# Tuning an antibody against a helix-turn-helix regulator

The target is a helix-turn-helix transcriptional regulator from Nitrobacteraceae.

Target sequence: MATDKIPSARMIRAARGLLNMDQAKLGELVGVARRTIIRLEADETEPTNPRRIEVVEAIRDKLQEEHGVRFVYADTTTGEGVVMKRGR

Starting antibody Fv, with heavy (HC) and light (LC) chains each numbered sequentially: VH: QVQLVQSGAEVKKPGSSVKVSCKASGGTFSSYYISWVRQAPGQGLEYLGYISPYRGTARYNQKFKGRVTITADKSTSTAYMELSSLRSEDTAVYYCARKDDGSYYKQDLAYWGQGTMVTVSS VL: DVVMTQSPLSLPVTLGQPASISCRSSQSLDDDDGDSFLYWFQQRPGQSPRRLIYKASNRASGVPDRFSGSGSGTDFTLKISRVEAEDVGVYYCMQAYGFPATFGQGTKLEIK

All structures and binding outcomes here are computed predictions, not measurements.

## HC G102K and Y105R

In CDR-H3, HC G102 hydrogen-bonds backbone to backbone with target G31, and HC Y105 grazes target E54. What is the expected effect of these substitutions?

Result: They are expected to enhance binding, making this variant the current lead. HC K102 loses the backbone bond, but HC R105 forms a salt bridge with target E54, a plausible source of the gain.

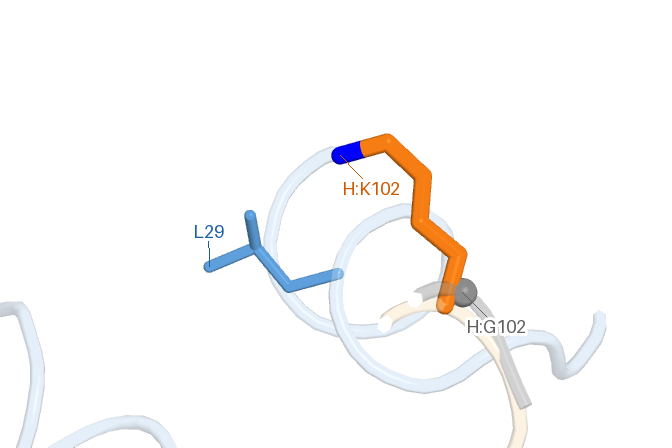
HC G102K near target L29, with the old side chain gray, the new one orange and the target blue. Throughout, dashed lines are the polar contacts of just the one model drawn; the text goes by what most predictions agree on, which may be fewer bonds.

## HC S30T and T57S

HC S30 (CDR-H1) brushes target E65, while HC T57 (CDR-H2) has no stable contact. Does binding survive these substitutions intact?

Result: Yes, predicted binding is about level, and the current lead stays. HC T30 hydrogen-bonds to target E65 without evident benefit.

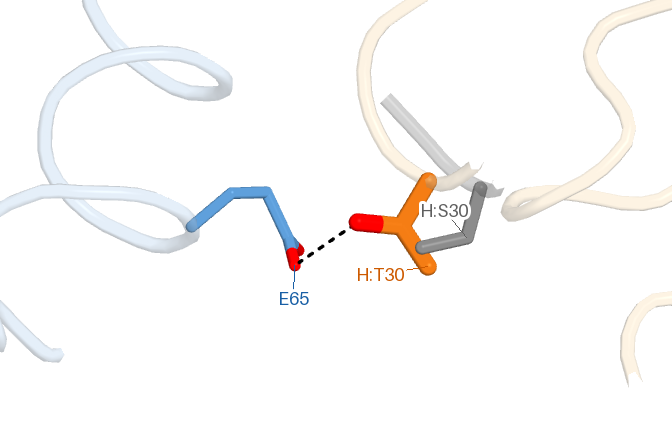
HC S30T near target E65.

## HC Y33T and Q107W

Neither HC Y33 (CDR-H1) nor HC Q107 (CDR-H3) steadily touches the target. True or false: these substitutions would boost affinity?

Result: True, predicted affinity rises, and both are kept. HC W107 only skims target E54 and HC T33 stays unengaged. The benefit may be indirect, as salt bridges appear from HC K102 to target E28 and LC D33 to target R35.

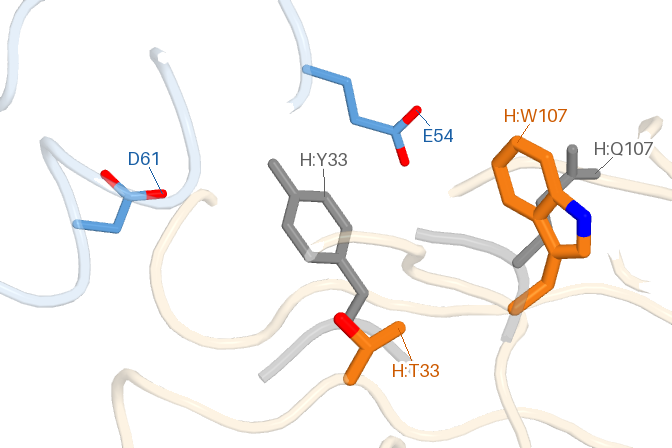
HC Q107W and Y33T with target E54 and D61.

## HC Y54S, HC R105S and LC D35G

HC Y54 (CDR-H2) rests against target D61 and E65, HC R105 pairs with target E54, and LC D35 (CDR-L1) grazes target G31. How would binding shift?

Result: It would likely weaken sharply. HC S54 hydrogen-bonds to target D61, but HC S105 loses the salt bridge and LC G35 loses touch. Shedding both a ring and a charge pair may be responsible.

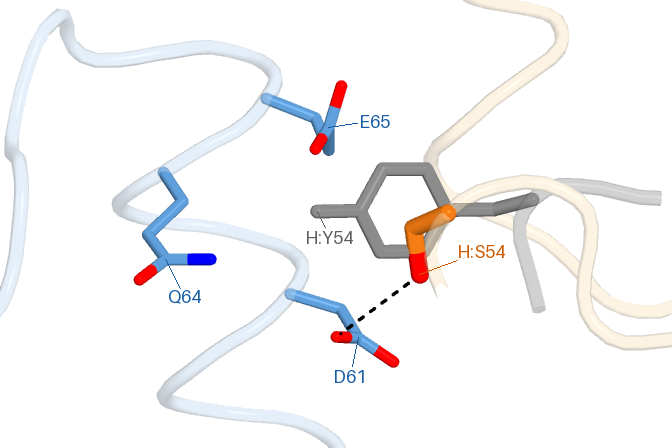
HC Y54S with target D61, Q64 and E65.

## HC D101W and Y104F

In CDR-H3, HC D101 has a backbone hydrogen bond with target K62. HC Y104 nestles against target V32, R51, E54 and V55, hydrogen-bonding to V30 and R51. True or false: this variant binds more weakly?

Result: True, it is predicted to be far weaker, with no reliable placement on the target. Tryptophan's bulk or the missing tyrosine hydroxyl could be the cause.

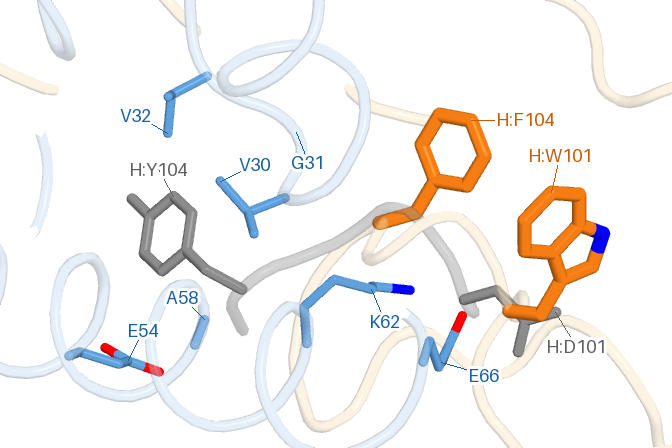
HC Y104F and D101W overlaid on the earlier pose, near target V30, V32, E54 and K62.

## LC D33L

LC D33 (CDR-L1) forms salt bridges with target R35, R39 and R51 and hydrogen-bonds to T36. What effect should leucine have?

Result: It is expected to diminish binding greatly. Leucine merely leans on target T36, suggesting that this arginine cluster needs a negatively charged partner.

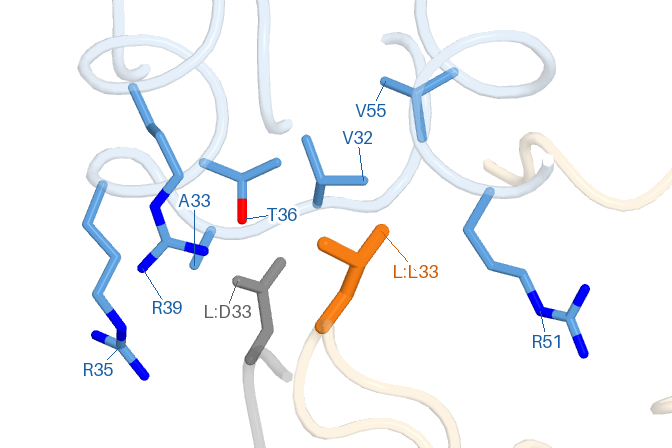
LC D33L among target R35, T36, R39 and R51.

## HC R105Y

HC R105 lies against target E54 in a salt bridge. Does binding survive a return to tyrosine?

Result: No, modelled binding weakens severely, and no dependable pose emerges. This lone substitution shows that arginine matters in the current lead, probably through its charge.

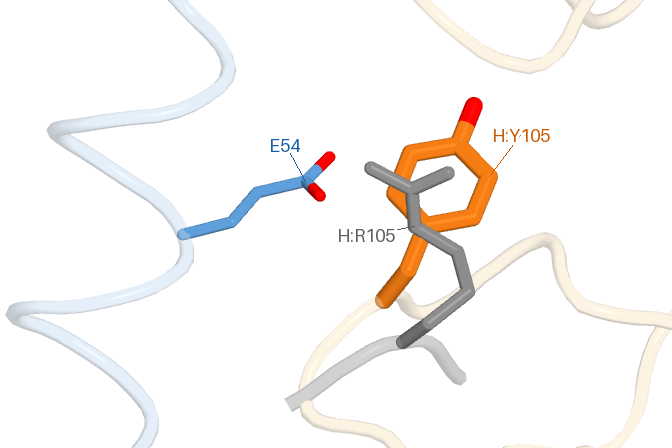
HC R105Y near target E54.

## LC F37W

LC F37 (CDR-L1) originally touched target R51 but now has no lasting contact. True or false: tryptophan would boost affinity?

Result: True, computed affinity goes up, and LC W37 joins the current lead. It makes no lasting contact either, so the contacts leave the gain unexplained.

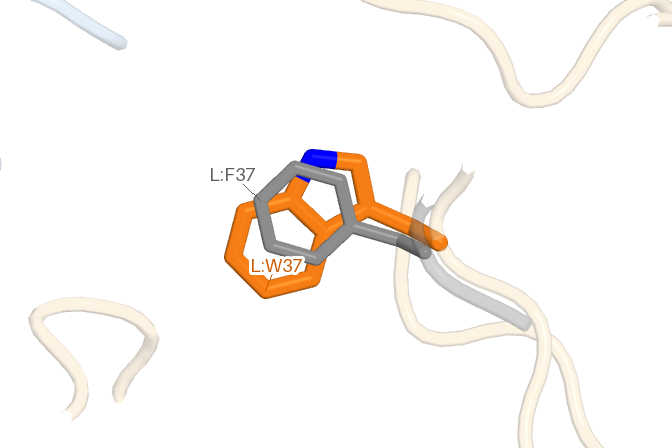
LC F37W, with no target residue close enough to draw.

## HC K106Y

HC K106 (CDR-H3) has a salt bridge with target E57 and a backbone hydrogen bond with E54. How would binding shift with tyrosine?

Result: It would likely weaken. Tyrosine lies against target E54 and hydrogen-bonds to E57, apparently a poor exchange for paired charges.

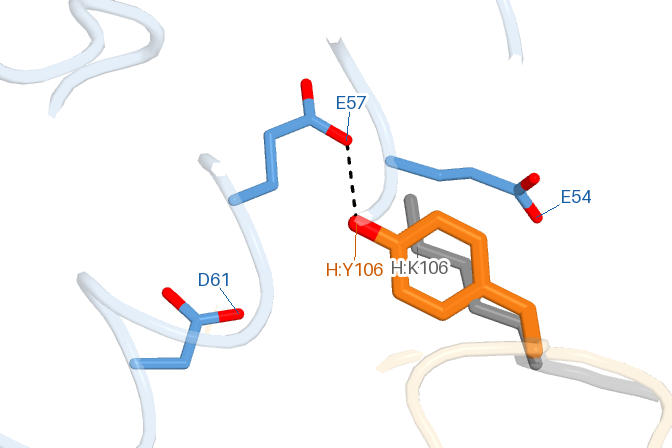
HC K106Y with target E54, E57 and D61.

## HC S103K

HC S103 (CDR-H3) lightly touches target V30 and G31. True or false: lysine makes a weaker binder?

Result: True, predicted binding is much weaker, and the pose is uncertain. There may be too little room for a long side chain.

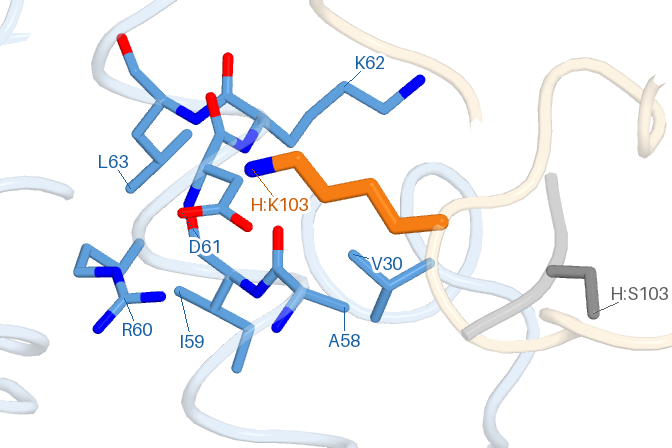
HC S103K overlaid on the earlier pose, near target V30, A58 and K62.

## HC Y54W and R55I

In CDR-H2, HC Y54 contacts target A2, D61, Q64 and E65, while HC R55 pairs with target D4 and bonds to the T3 backbone. What effect is expected?

Result: Binding is expected to fall steeply, and the model finds no convincing arrangement. Isoleucine cannot supply arginine's polar bonds and tryptophan may crowd its neighbours, but their effects cannot be separated.

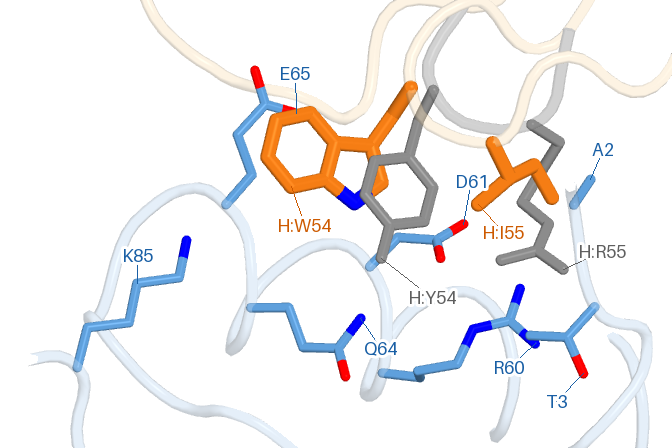
HC Y54W and R55I with target T3, R60, D61 and E65.

## HC S31A

HC S31 (CDR-H1) sits against target E65. Does binding survive alanine intact?

Result: Yes, predicted binding holds about steady, and the current lead is unchanged. Alanine keeps that contact, so the hydroxyl seems dispensable.

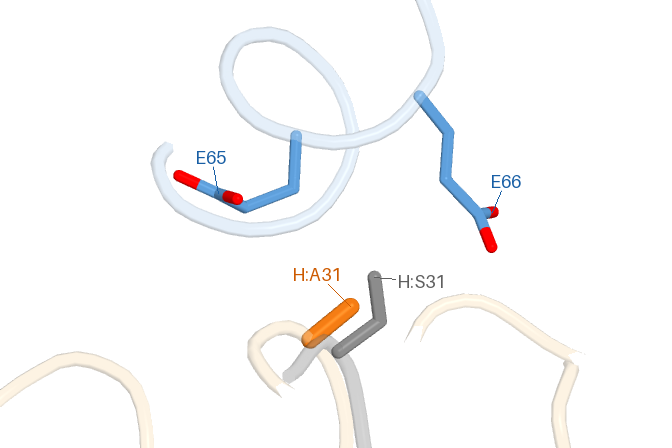
HC S31A near target E65 and E66.

## HC S30A and Y104R

HC S30 now hydrogen-bonds to target E65, and HC Y104 fits against target V32, R51, E54 and V55. True or false: these substitutions would raise affinity?

Result: False; predicted affinity drops greatly, leaving no trustworthy pose. Arginine probably suits the valines and positive R51 of the target poorly, though HC S30A could contribute.

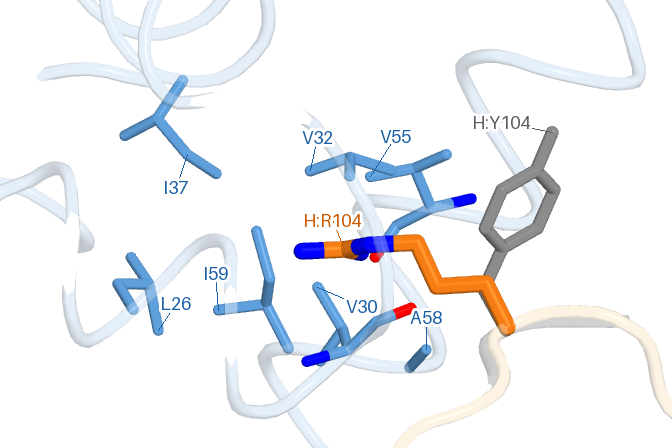
HC Y104R overlaid on the earlier pose, near target V30, V32 and V55.

## HC Y54F and R105H

HC Y54 hydrogen-bonds to target Q64, and HC R105 pairs with target E54. How would binding shift in this variant?

Result: It would probably weaken. The pose moves, HC F54 retains only target E65, and HC H105 hydrogen-bonds to target E54. Mostly uncharged histidine gives up the salt bridge, which may explain the decline.

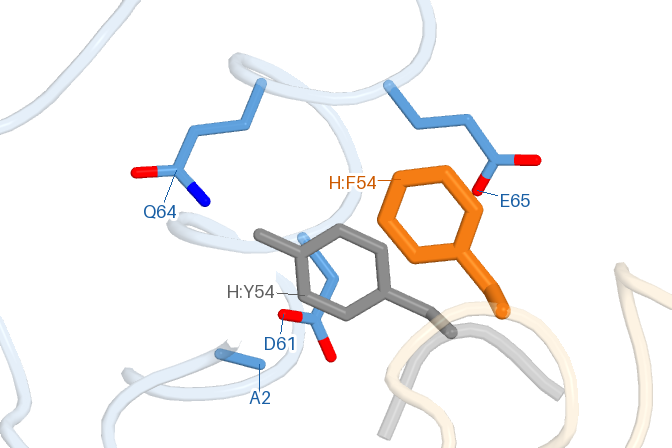
HC Y54F with target A2, D61, Q64 and E65.

## HC K102D and R105L

HC K102 and R105 pair with target E28 and E54, respectively. True or false: these substitutions weaken the binder?

Result: True, it becomes far weaker in the prediction. Both salt bridges give way to glancing contacts, consistent with these glutamates preferring positive partners.

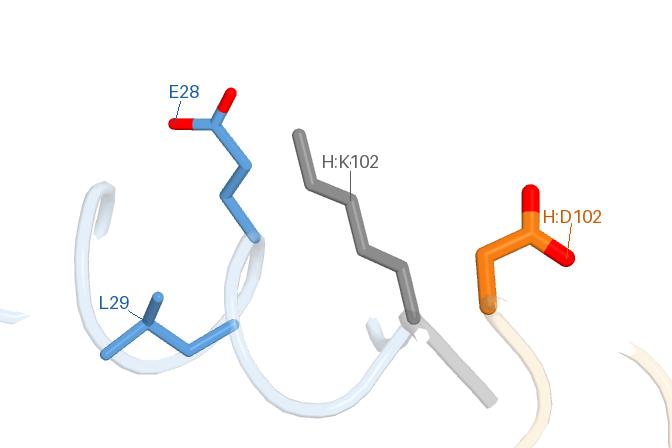
HC K102D near target E28 and L29.

## HC Y54T and S103Y

HC Y54 touches target A2, D61, Q64 and E65, while HC S103 skims target V30 and G31. What effect should these substitutions have?

Result: They are expected to diminish binding greatly. HC T54 scarcely reaches the target, HC Y103 presses on target G31, and HC K102 loses target E28. Lost ring packing and a disturbed CDR-H3 are both plausible causes.

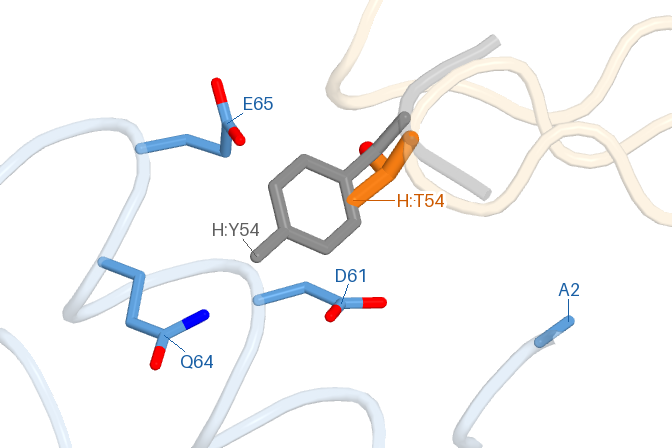
HC Y54T with target A2, D61, Q64 and E65.

## HC Y54F, HC L109I and LC D32E

HC Y54 has those same contacts, HC L109 (CDR-H3) has no steady partner, and LC D32 (CDR-L1) pairs with target R51. Does binding survive intact?

Result: Yes, and it is predicted to improve, so all three enter the current lead. HC F54 rests on target D61 and E65 without the Q64 bond, LC E32 keeps its salt bridge, and HC I109 remains unengaged. These contacts do not reveal which substitution helps.

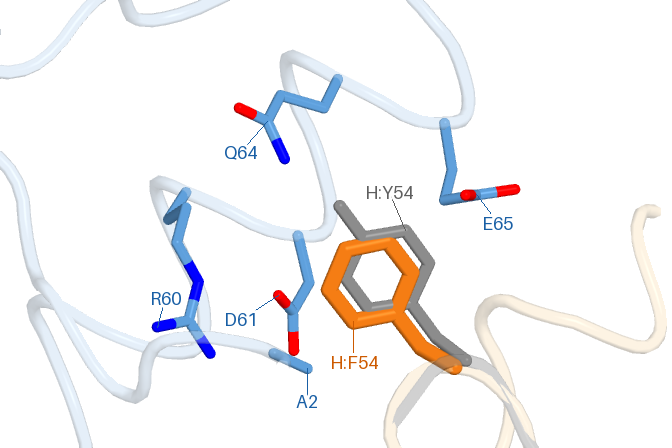
HC Y54F with target R60, D61, Q64 and E65.

## HC Y104A and LC D33S

HC Y104 lies against target V32, R51, E54 and V55, and LC D33 pairs with target R39 and R51. True or false: these substitutions would boost affinity?

Result: False; computed affinity falls steeply, and the complex cannot be placed reliably. Removing aromatic packing and charge pairing together probably undermines the interface.

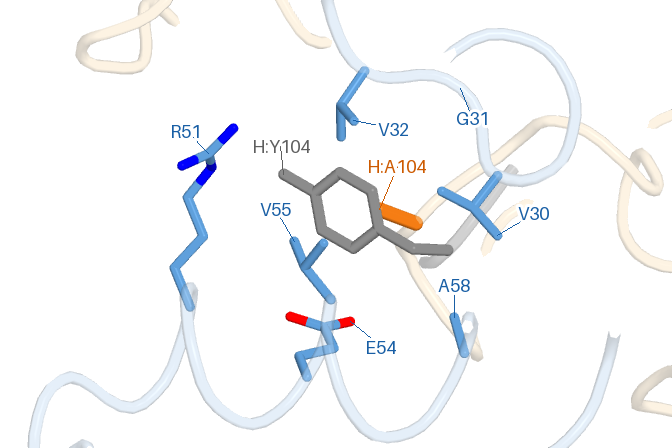
HC Y104A overlaid on the earlier pose, near target V32, R51, E54 and V55.

## What the predictions favor

The best design carries HC Y33T, Y54F, G102K, Y105R, Q107W and L109I, plus LC D32E and F37W. It is predicted to bind far better than the start, with a confidently modelled interface.

Final sequence: VH: QVQLVQSGAEVKKPGSSVKVSCKASGGTFSSYTISWVRQAPGQGLEYLGYISPFRGTARYNQKFKGRVTITADKSTSTAYMELSSLRSEDTAVYYCARKDDKSYRKWDIAYWGQGTMVTVSS VL: DVVMTQSPLSLPVTLGQPASISCRSSQSLDDEDGDSWLYWFQQRPGQSPRRLIYKASNRASGVPDRFSGSGSGTDFTLKISRVEAEDVGVYYCMQAYGFPATFGQGTKLEIK

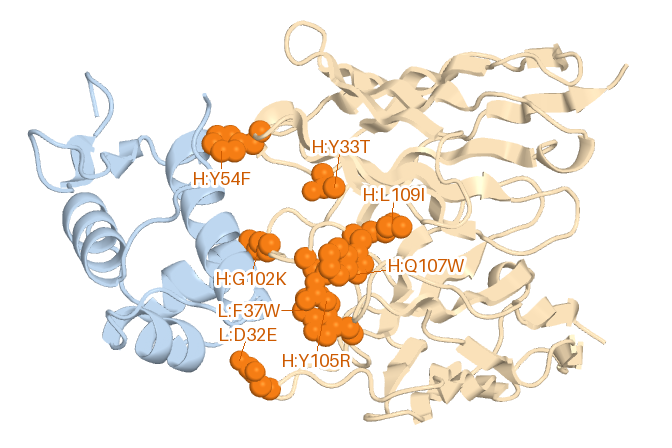
The final complex, with the target pale blue, the binder pale orange and substituted side chains as orange spheres.

The predictions favor an aromatic anchor flanked by complementary charges. HC Y104 sits against target V32 and V55, while positive HC K102, R105 and K106 meet target E28, E54 and E57. Acidic LC D31, E32 and D33 gather around target R51, with LC D33 also reaching target R39. In CDR-H2, HC R55 pairs with target D4, and phenylalanine or tyrosine at HC 54 covers target D61 and E65. Tryptophan is favored at LC 37 despite lacking steady contact.

Single substitutions argue against tyrosine at HC 105 or 106, leucine at LC 33 and lysine at HC 103, so preserve the charge pairs and keep HC 103 small. Replacing HC Y104 or R55, or removing the ring at HC 54, also looks unfavorable, although that evidence comes only from combined substitutions.